# Minibinder mutations against a Hyphomicrobiales lytic transglycosylase

A lone glutamate was the only acidic residue at the site on this lytic transglycosylase from Hyphomicrobiales, where it lay among arginines, a lysine and a stretch rich in tyrosine, alanine and glycine. Every structure and effect on binding described here was a computational prediction, not an experimental measurement.

Target sequence: MRQFAPFLIVVVLALPQPSLAQRAQYESMVAAHAQANGVPVELVHRVIVRESRYNPRAVHRGNYGMMQIKLATARGLGYTGTAEGLLDPETNLTYAVKYLAGAYRAAHGNHNRAVAYYAGGYYYVAKRQRQQRAQHETMSADAEYPGAPLSIAPR

Starting minibinder, 90 residues: MAFDSADLSREEVEEVLDERLTLVEREAEVLARVTGEPESEILEELSAIHEDWERRVYENAESREEFEELLDEFLDRLQAAIDRILDAAE

Folding the sequences together gives this model.
């Protein structure tokens, strides 16, 4: 008996399928933030679909808004507001597209890699917090590539 | 282990461990989708990294600084595993 597991079939069928109207509502806002951050517009839409299906009020286990950013991540990118403020679509895109741009650069433009890096959550925030806390000025000579992932594992 | 101190509460540590397990689970789903590899195999690998980190936190973290160092090491190891999985699929 090789029927697909009911669980797997349900998961695939339950994937986000936003209407054209939902995407269209945010098309110009997404384009503006994508352009400002040097990220392909379609990559931002891909992340939005995966994270919230364009629901700007989405909250899930400390992830907020259309791109499901955490408050600590947004704060590491300069956000000074509240967690609830990340439910405003303009605010959410402001910080979440900045984060995606870091992932996109670290991925050297590879979209699948950028999505995986974005989903990794705290990578760039944790790196910046560690640098700021420990020895902020000692690394300035090598800081020409801020936000790039630290590849410790040998290749 | 003495992480339940004025500097580092057990509740705070356990919240971070749980949040990072959610991150591991989500990352496994994303990697499976983008690589075509079985999610269960990816999840098993990434969860082992989280389980090792969780064990080390309970065994070794006595201060916020020590906890944050272990968190940084976990994040570096997780990133290395992500990169290896992506590289193998390319």
């Amino acid at each position: 008996m090789r029927q697909f597991a009911p669980f797997l079939i349900v998961v695939v069928l339950a994937l986000p399928q936003p209407s054209l109207a939902q995407r269209a509502q945010y098309e110009s806002m997404v384009a503006a933030h994508a352009q400002a951050n040097g990220v392909p517009v379609e990559l931002v839409h891909r992340v939005i679909v995966r994270e919230s299906r364009y629901n700007p009020r989405a909250v899930h286990r400390g992830n907020y808004g259309m791109m499901q950013i955490k408050l600590a991540t947004a704060r590491g990118l300069g956000y000074t507001g509240t967690a609830e403020g990340l439910l405003d679509p303009e605010t959410n895109l402001t910080y979440a597209v900045k984060y995606l741009a870091g992932a996109y650069r670290a991925a050297h433009g590879n979209h699948n890699r950028a999505v995986a890096y974005y989903a990794g959550g705290y990578y760039y925030v944790a790196k910046r917090q560690r640098q700021q806390r420990a020895q902020h000025e000692t690394m300035s000579a090598d800081a020409e590539y801020p936000g790039a992932p630290l590849s410790i594992a040998p290749r | 282990m003495a992480f339940d101190s004025a500097d580092l509460s057990r509740e705070e540590v356990e919240e971070v461990l749980d949040e990072r397990l959610t991150l591991v689970e989500r990352e496994a789903e994303v990697l499976a989708r983008v690589t075509g590899e079985p999610e269960s195999e990816i999840l098993e690998e990434l969860s082992a990294i989280h389980e090792d980190w969780e064990r080390r936190v309970y065994e070794n973290a006595e201060s916020r600084e020590e906890f944050e160092e272990l968190l940084d090491e976990f994040l570096d190891r997780l990133q290395a595993a992500i990169d290896r999985i992506l590289d193998a699929a390319e």

Every mutation was made in the binder, and each mutant was compared with its parent, the best design up to that point.

## p.Glu68Asp and p.Gln79Phe

This double mutant of helix 3 ranked worse than the parent. Binder Glu68 had made no consistent contact, and Gln79 had only grazed target Tyr117 and Tyr123. The mutant could not be placed reliably on the target, so the contacts offered no explanation.

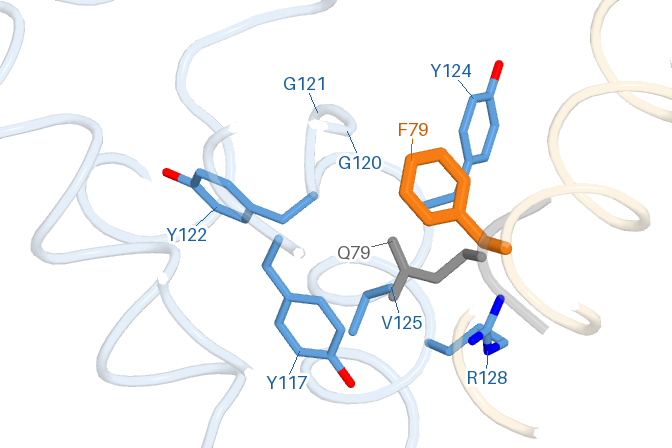
The p.Gln79Phe mutation, with the old side chain in gray, the new one in orange and target residues including Tyr117, Tyr122 and Val125 in blue. Here and below, any dashes link polar atoms that lie close in one sampled model; a bond that most other predictions lack is treated as absent in the text.

## p.Asp83His

The calculation strongly disfavored p.Asp83His. On binder helix 3, Asp83 had formed a salt bridge with target Arg113 and had rested against target Tyr117, hydrogen bonding to it. Histidine is bulkier and mostly neutral, so it probably could not replace that carboxylate. No dependable pose emerged.

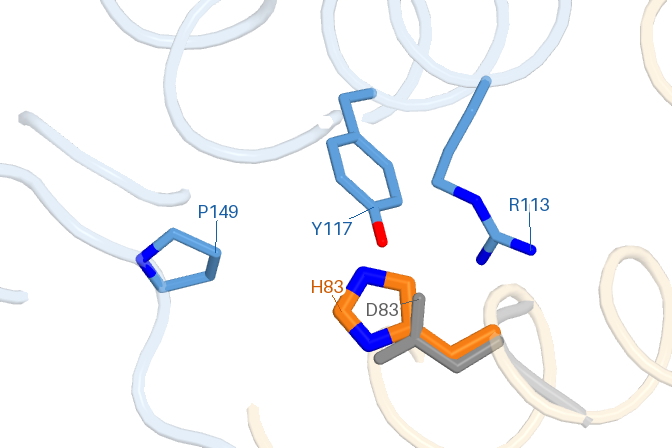
The p.Asp83His mutant laid onto the parent's pose, beside target Arg113 and Tyr117.

## p.Arg20Leu and p.Asp87Pro

Together these mutations ranked far lower and left the binder's placement uncertain. Binder Arg20 on helix 1 had no regular partner, whereas Asp87 on helix 3 had paired with target Arg113. Proline removed that charge and may have disturbed the end of the helix, although its effect was not separated from the leucine's.

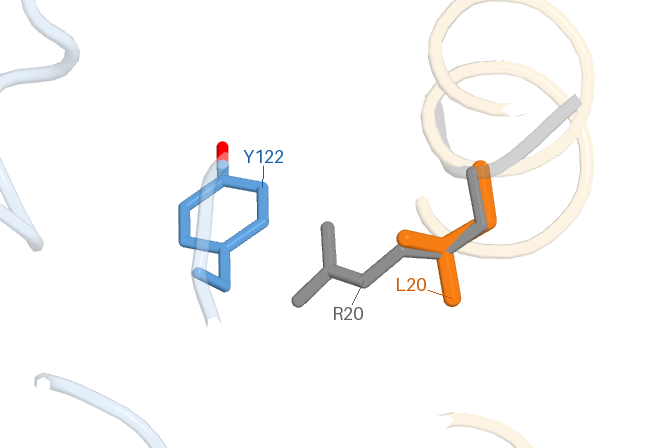
The p.Arg20Leu mutation and target Tyr122, with the mutant superposed on the parent's pose.

## p.Gln79Phe

Alone, p.Gln79Phe ranked about level with the parent and was not kept. Where glutamine had hardly reached the target, the ring lay against target Tyr117, Gly120, Gly121, Tyr124 and Val125, while binder Asp83 lost its packing against that same Tyr117. The neutral result suggested that the first mutant had suffered from p.Glu68Asp or from the combination.

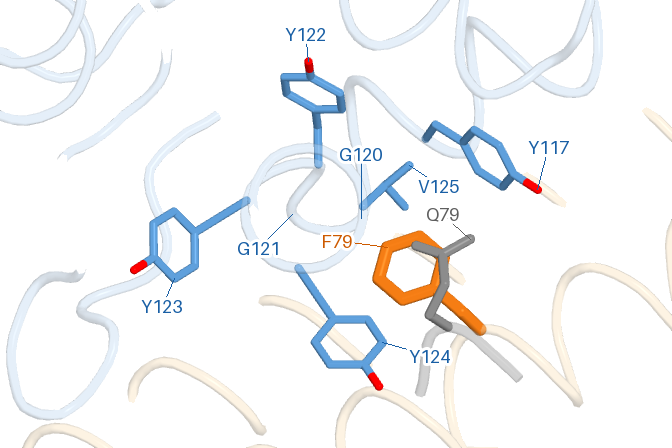
The p.Gln79Phe mutation among target Tyr117, Gly120, Gly121, Tyr124 and Val125.

## p.Leu23Asp

With p.Leu23Asp the modelled interaction got much stronger, and this mutant became the parent. The leucine on binder helix 1 had brushed target Ala119; in a shifted pose, the aspartate just reached target Lys70. An acid plausibly suited this basic surface better, but so light a contact did not explain the size of the gain.

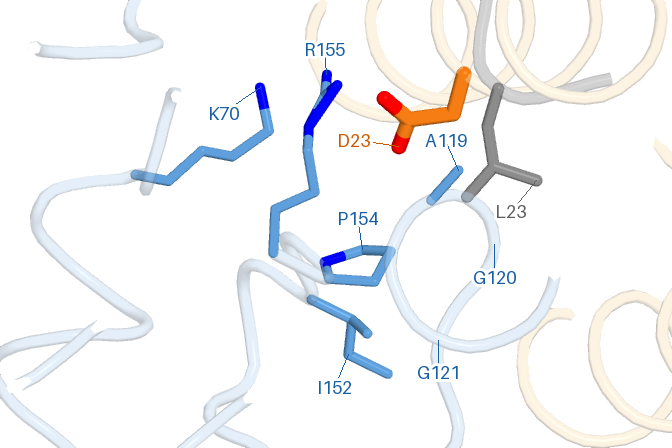
The p.Leu23Asp mutation with target Lys70, Ala119 and Gly120.

## p.Gln79Phe on the Asp23 parent

Repeating p.Gln79Phe left the ranking essentially unchanged, and glutamine stayed. Binder Gln79 already leaned on target Tyr117 and Val125 in this parent, and phenylalanine added target Gly120, Gly121 and Tyr122. The pose moved, however, and binder Leu86 came away from target Ala116, which may have offset the broader packing.

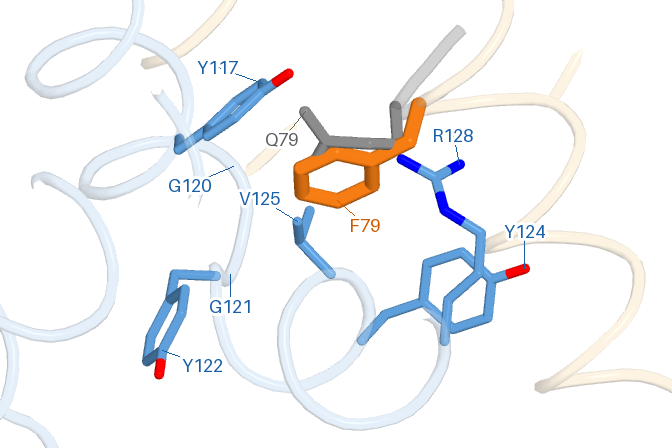
The p.Gln79Phe mutation near target Tyr117, Gly120, Gly121, Tyr122 and Val125.

## p.Arg64Trp

The calculation neither favored nor disfavored p.Arg64Trp, which was set aside. The arginine on binder helix 3 had lacked a lasting contact, while tryptophan, in an altered pose, met target Ile152 and Arg155. These lay at the target's C-terminal end, where packing may have been worth little.

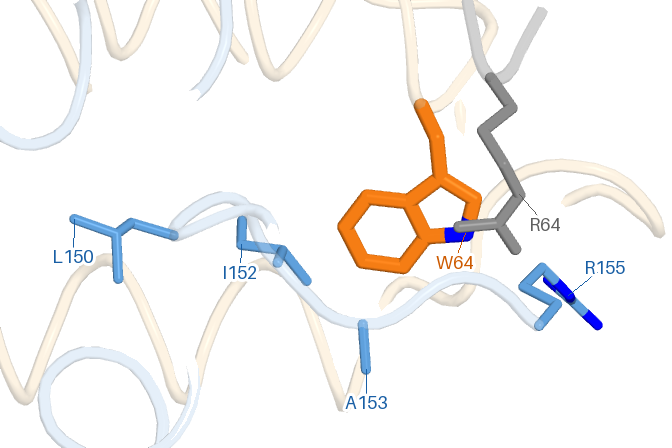
The p.Arg64Trp mutation beside target Leu150, Ile152 and Arg155.

## p.Val30Ile

The p.Val30Ile mutant ranked lower than the parent. Val30 on binder helix 1 had nestled among target Arg50, Val115, Ala116 and Ala119. Isoleucine lost the Ala119 contact, and binder Leu86 parted from target Ala116. The spot appeared to fit valine closely enough that even an extra carbon upset the surrounding packing.

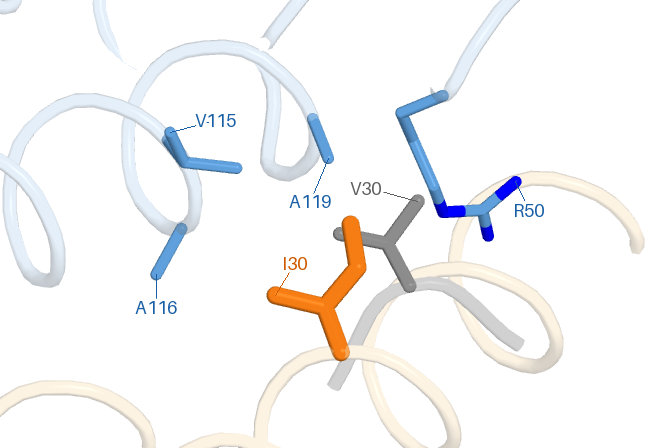
The p.Val30Ile mutation amid target Arg50, Val115, Ala116 and Ala119.

## p.Val30Trp and p.Arg64Val

The modelled interaction became far weaker with this pair, and no trustworthy pose was found. Binder Arg64 had not engaged the target, whereas Val30 had sat against target Arg50, Val115, Ala116 and Ala119. Crowding by tryptophan was the likelier cause, in line with the isoleucine result, though neither mutation was tested alone.

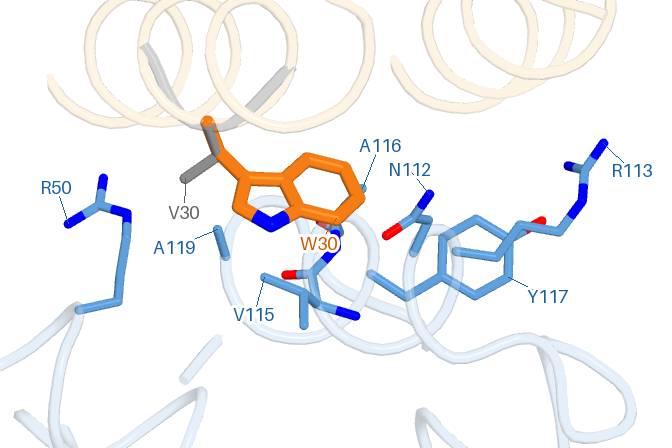
The p.Val30Trp mutation overlaid on the parent's pose, with target Arg50, Val115, Ala116 and Ala119.

## p.Thr22Asp and p.Arg33Glu

These helix 1 mutations ranked higher and were both carried forward. Binder Thr22 had only skimmed target Arg61 in the parent, and aspartate formed a salt bridge with it. At binder position 33, glutamate turned a like-charge approach to target Arg50 into an ion pair. Binder Asp18 and Asp83 also gained salt bridges, to target Arg61 and Arg128 respectively. Better charge matching probably helped, but the credit belonged to the pair.

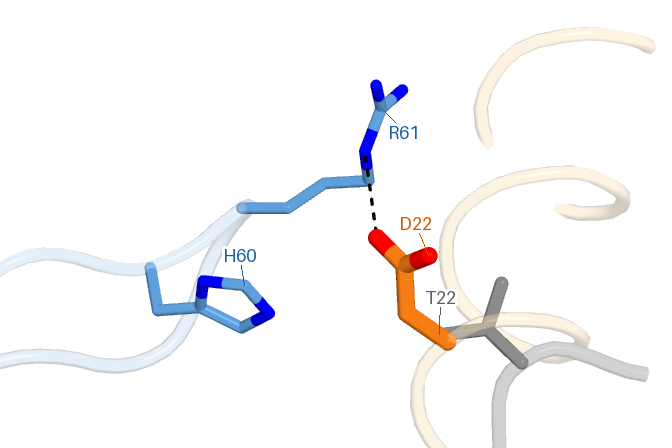
The p.Thr22Asp mutation next to target His60 and Arg61.

## p.Arg20Thr and p.Asp22Asn

This mutant ranked about the same as its parent and was not adopted. Neither side chain at binder position 20 held a steady contact. Binder Asn22 hydrogen bonded to target Arg61, and as the pose shifted, binder Glu25 took up a salt bridge to that arginine. The charge at position 22 thus seemed dispensable, perhaps because a neighboring acid could stand in.

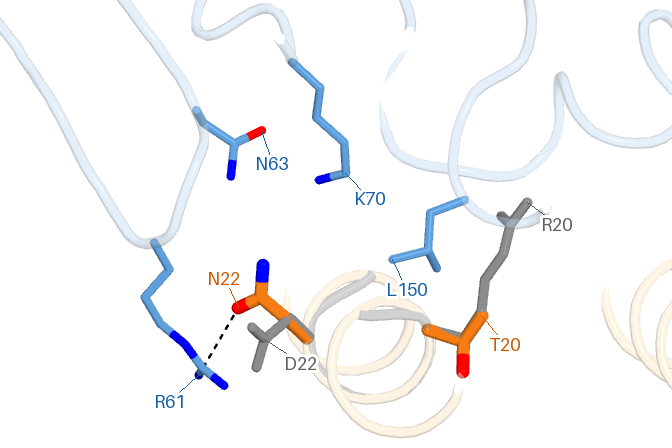
The p.Asp22Asn and p.Arg20Thr mutations, with the parent laid onto the new pose, near target Arg61, Asn63 and Lys70.

## p.Val16Leu

No appreciable change in rank followed p.Val16Leu, so valine remained. On binder helix 1 it had touched target Ile152, while leucine only grazed target Ser151. As with position 64, contact with the target's C-terminal end appeared to matter little.

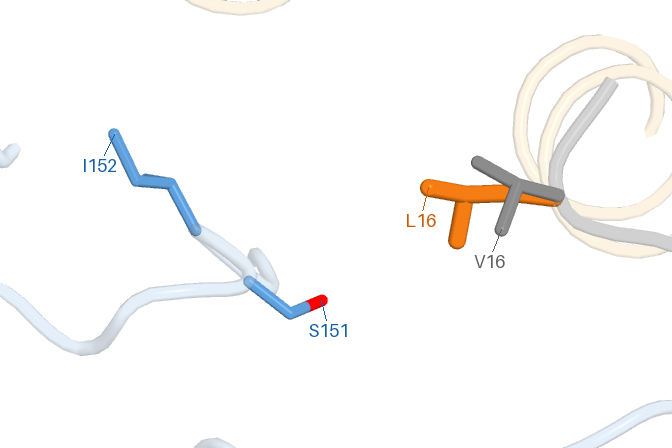
The p.Val16Leu mutation with target Ser151 and Ile152.

## p.Ile82Val

The calculation was indifferent to p.Ile82Val, and the parent was retained. Ile82 on binder helix 3 had made marginal contact with target Gly120, and the shorter valine made none that persisted. Binder Glu27 also stopped packing against that glycine, at no evident cost.

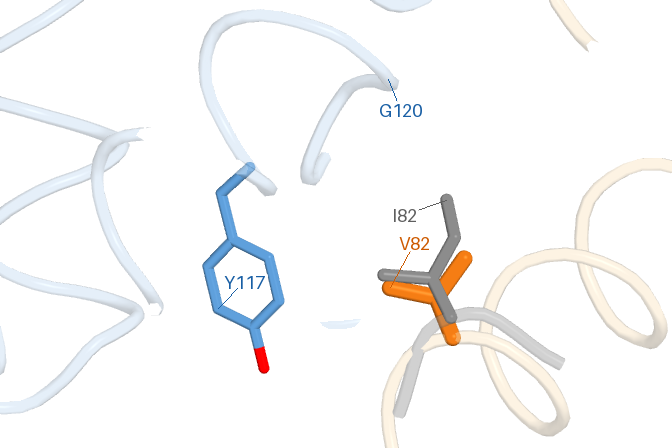
The p.Ile82Val mutation near target Tyr117 and Gly120.

## p.Glu27Ala

The p.Glu27Ala mutant was favored by the calculation and became the parent. Glu27 on binder helix 1 had pressed against target Ala119 and Gly120, with a hydrogen bond to the glycine's backbone; alanine scarcely met either. The binder resettled, bringing its Glu19 against target Lys70 and its Arg20 into a hydrogen bond with target Tyr124. Holding a carboxylate against this small, uncharged patch may have cost more in lost hydration than its hydrogen bond returned.

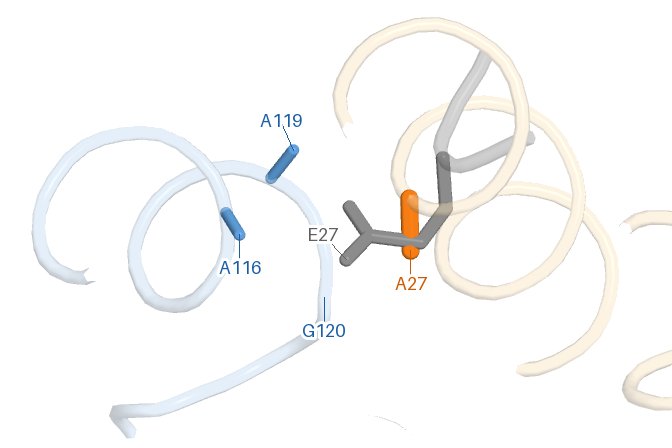
The p.Glu27Ala mutation facing target Ala116, Ala119 and Gly120.

## p.Arg20Lys and p.Arg26Gln

Replacing these helix 1 arginines weakened the modelled interaction. Binder Lys20 gave up the contact with target Tyr124. Binder Gln26 hydrogen bonded to target Arg50 but lacked the arginine's salt bridge to target Glu51 and hydrogen bond to target Asn63. In the shifted pose, binder Asp22 also lost target Lys70. These losses apparently outweighed any relief of repulsion near target Arg50 and Lys70, though neither mutation could be singled out.

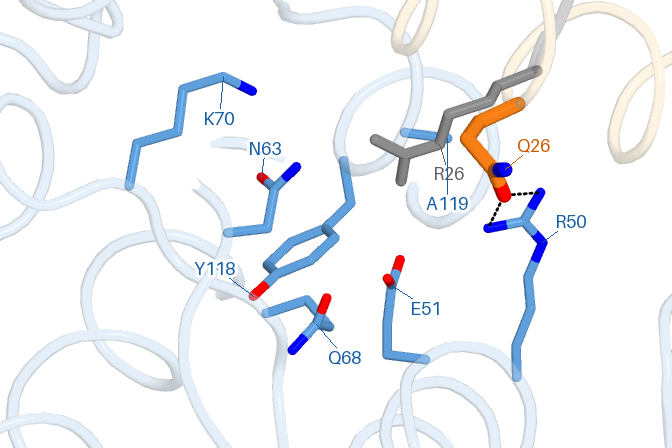
The p.Arg26Gln mutation with target Arg50, Glu51, Asn63 and Lys70.

## p.Asp76Gln and p.Gln79Phe

This helix 3 pair ranked better, and both mutations were kept. Binder position 76 surrendered its salt bridge to target Arg128, while Phe79 extended the glutamine's contacts with target Tyr117 and Val125 to Gly120, Gly121 and Tyr122. Binder Leu75 gained packing against target Val125, and binder Asp72 a hydrogen bond to target Gln132. Glycines can offer a ring a flat surface, but phenylalanine alone had twice been neutral, so the gain may have depended on Gln76 or on the changed parent.

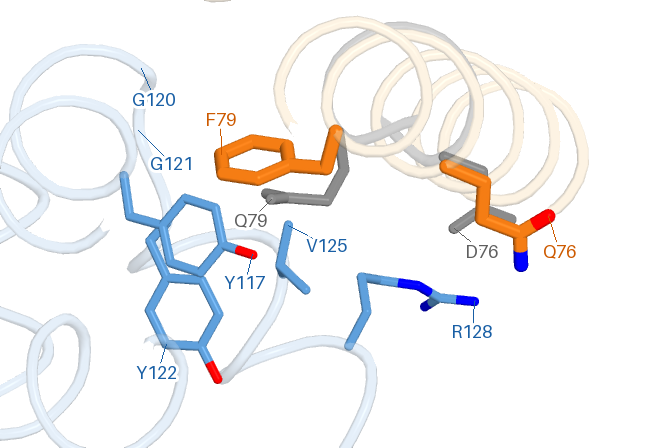
The p.Gln79Phe and p.Asp76Gln mutations beside target Tyr117, Tyr122, Val125 and Arg128.

## p.Arg20Tyr and p.Arg26Asp

The mutant carrying these changes ranked far worse. Binder Tyr20 preserved the packing against target Tyr124, but binder Asp26 lay against target Ala119, and the salt bridge to target Glu51 was gone. Binder Asp22 also lost its links to target Asn63 and Lys70. An acid near the site's only glutamate was plausibly unfavorable, although position 20 had again changed alongside it.

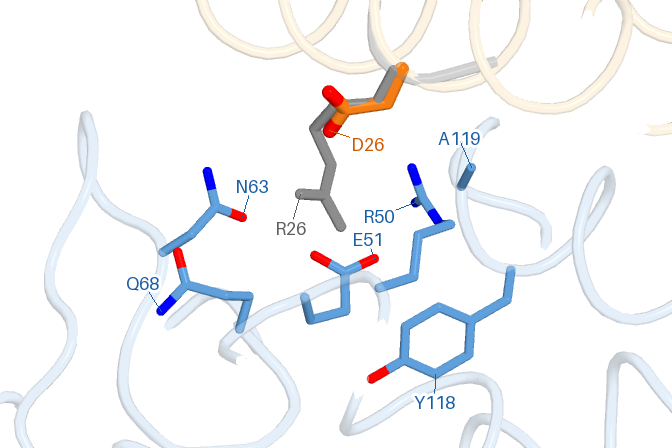
The p.Arg26Asp mutation near target Arg50, Glu51, Asn63 and Ala119.

## The resulting design and the target's preferences

The best design carried p.Thr22Asp, p.Leu23Asp, p.Glu27Ala, p.Arg33Glu, p.Asp76Gln and p.Gln79Phe. It ranked far higher than the start, and its interface was predicted with confidence.

Final sequence: MAFDSADLSREEVEEVLDERLDDVERAAEVLAEVTGEPESEILEELSAIHEDWERRVYENAESREEFEELLDEFLQRLFAAIDRILDAAE

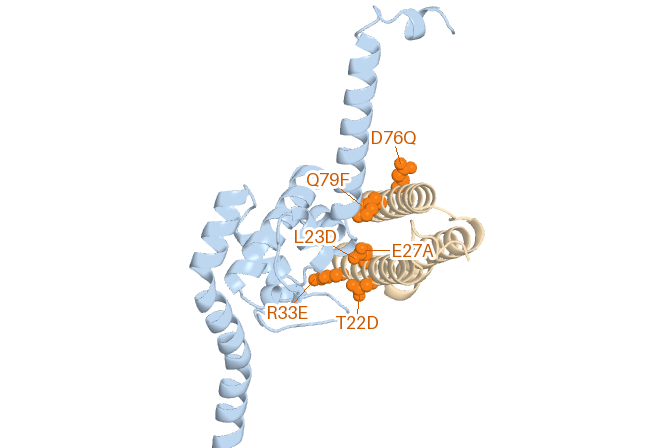
The whole final complex, with the target in pale blue, the binder in pale orange and side chains that differ from the start as orange spheres.

The predictions favored a largely acidic face on binder helix 1. Asp23, which gave the largest gain, ended in a salt bridge with target Lys70, as did binder Asp22. Binder Asp18, Asp22 and Glu25 paired with target Arg61, and binder Glu29 and Glu33 with target Arg50. A notable exception was binder Arg26, opposite target Glu51: both double mutants that replaced it ranked lower. Near the target's alanines and glycines, the preference was for small nonpolar side chains, alanine at binder position 27 and valine at 30.

On binder helix 3, the favored arrangement kept Asp83 and Asp87 against target Arg113. It also placed Phe79 over the target's Tyr117 to Val125 stretch, a benefit seen only together with binder Gln76. The substitutions tried alone at binder positions 16, 64 and 82 made little difference. The predictions argued against enlarging binder Val30 or removing the acid at 83 and, on the evidence of double mutants only, against proline at 87 or giving up Arg26.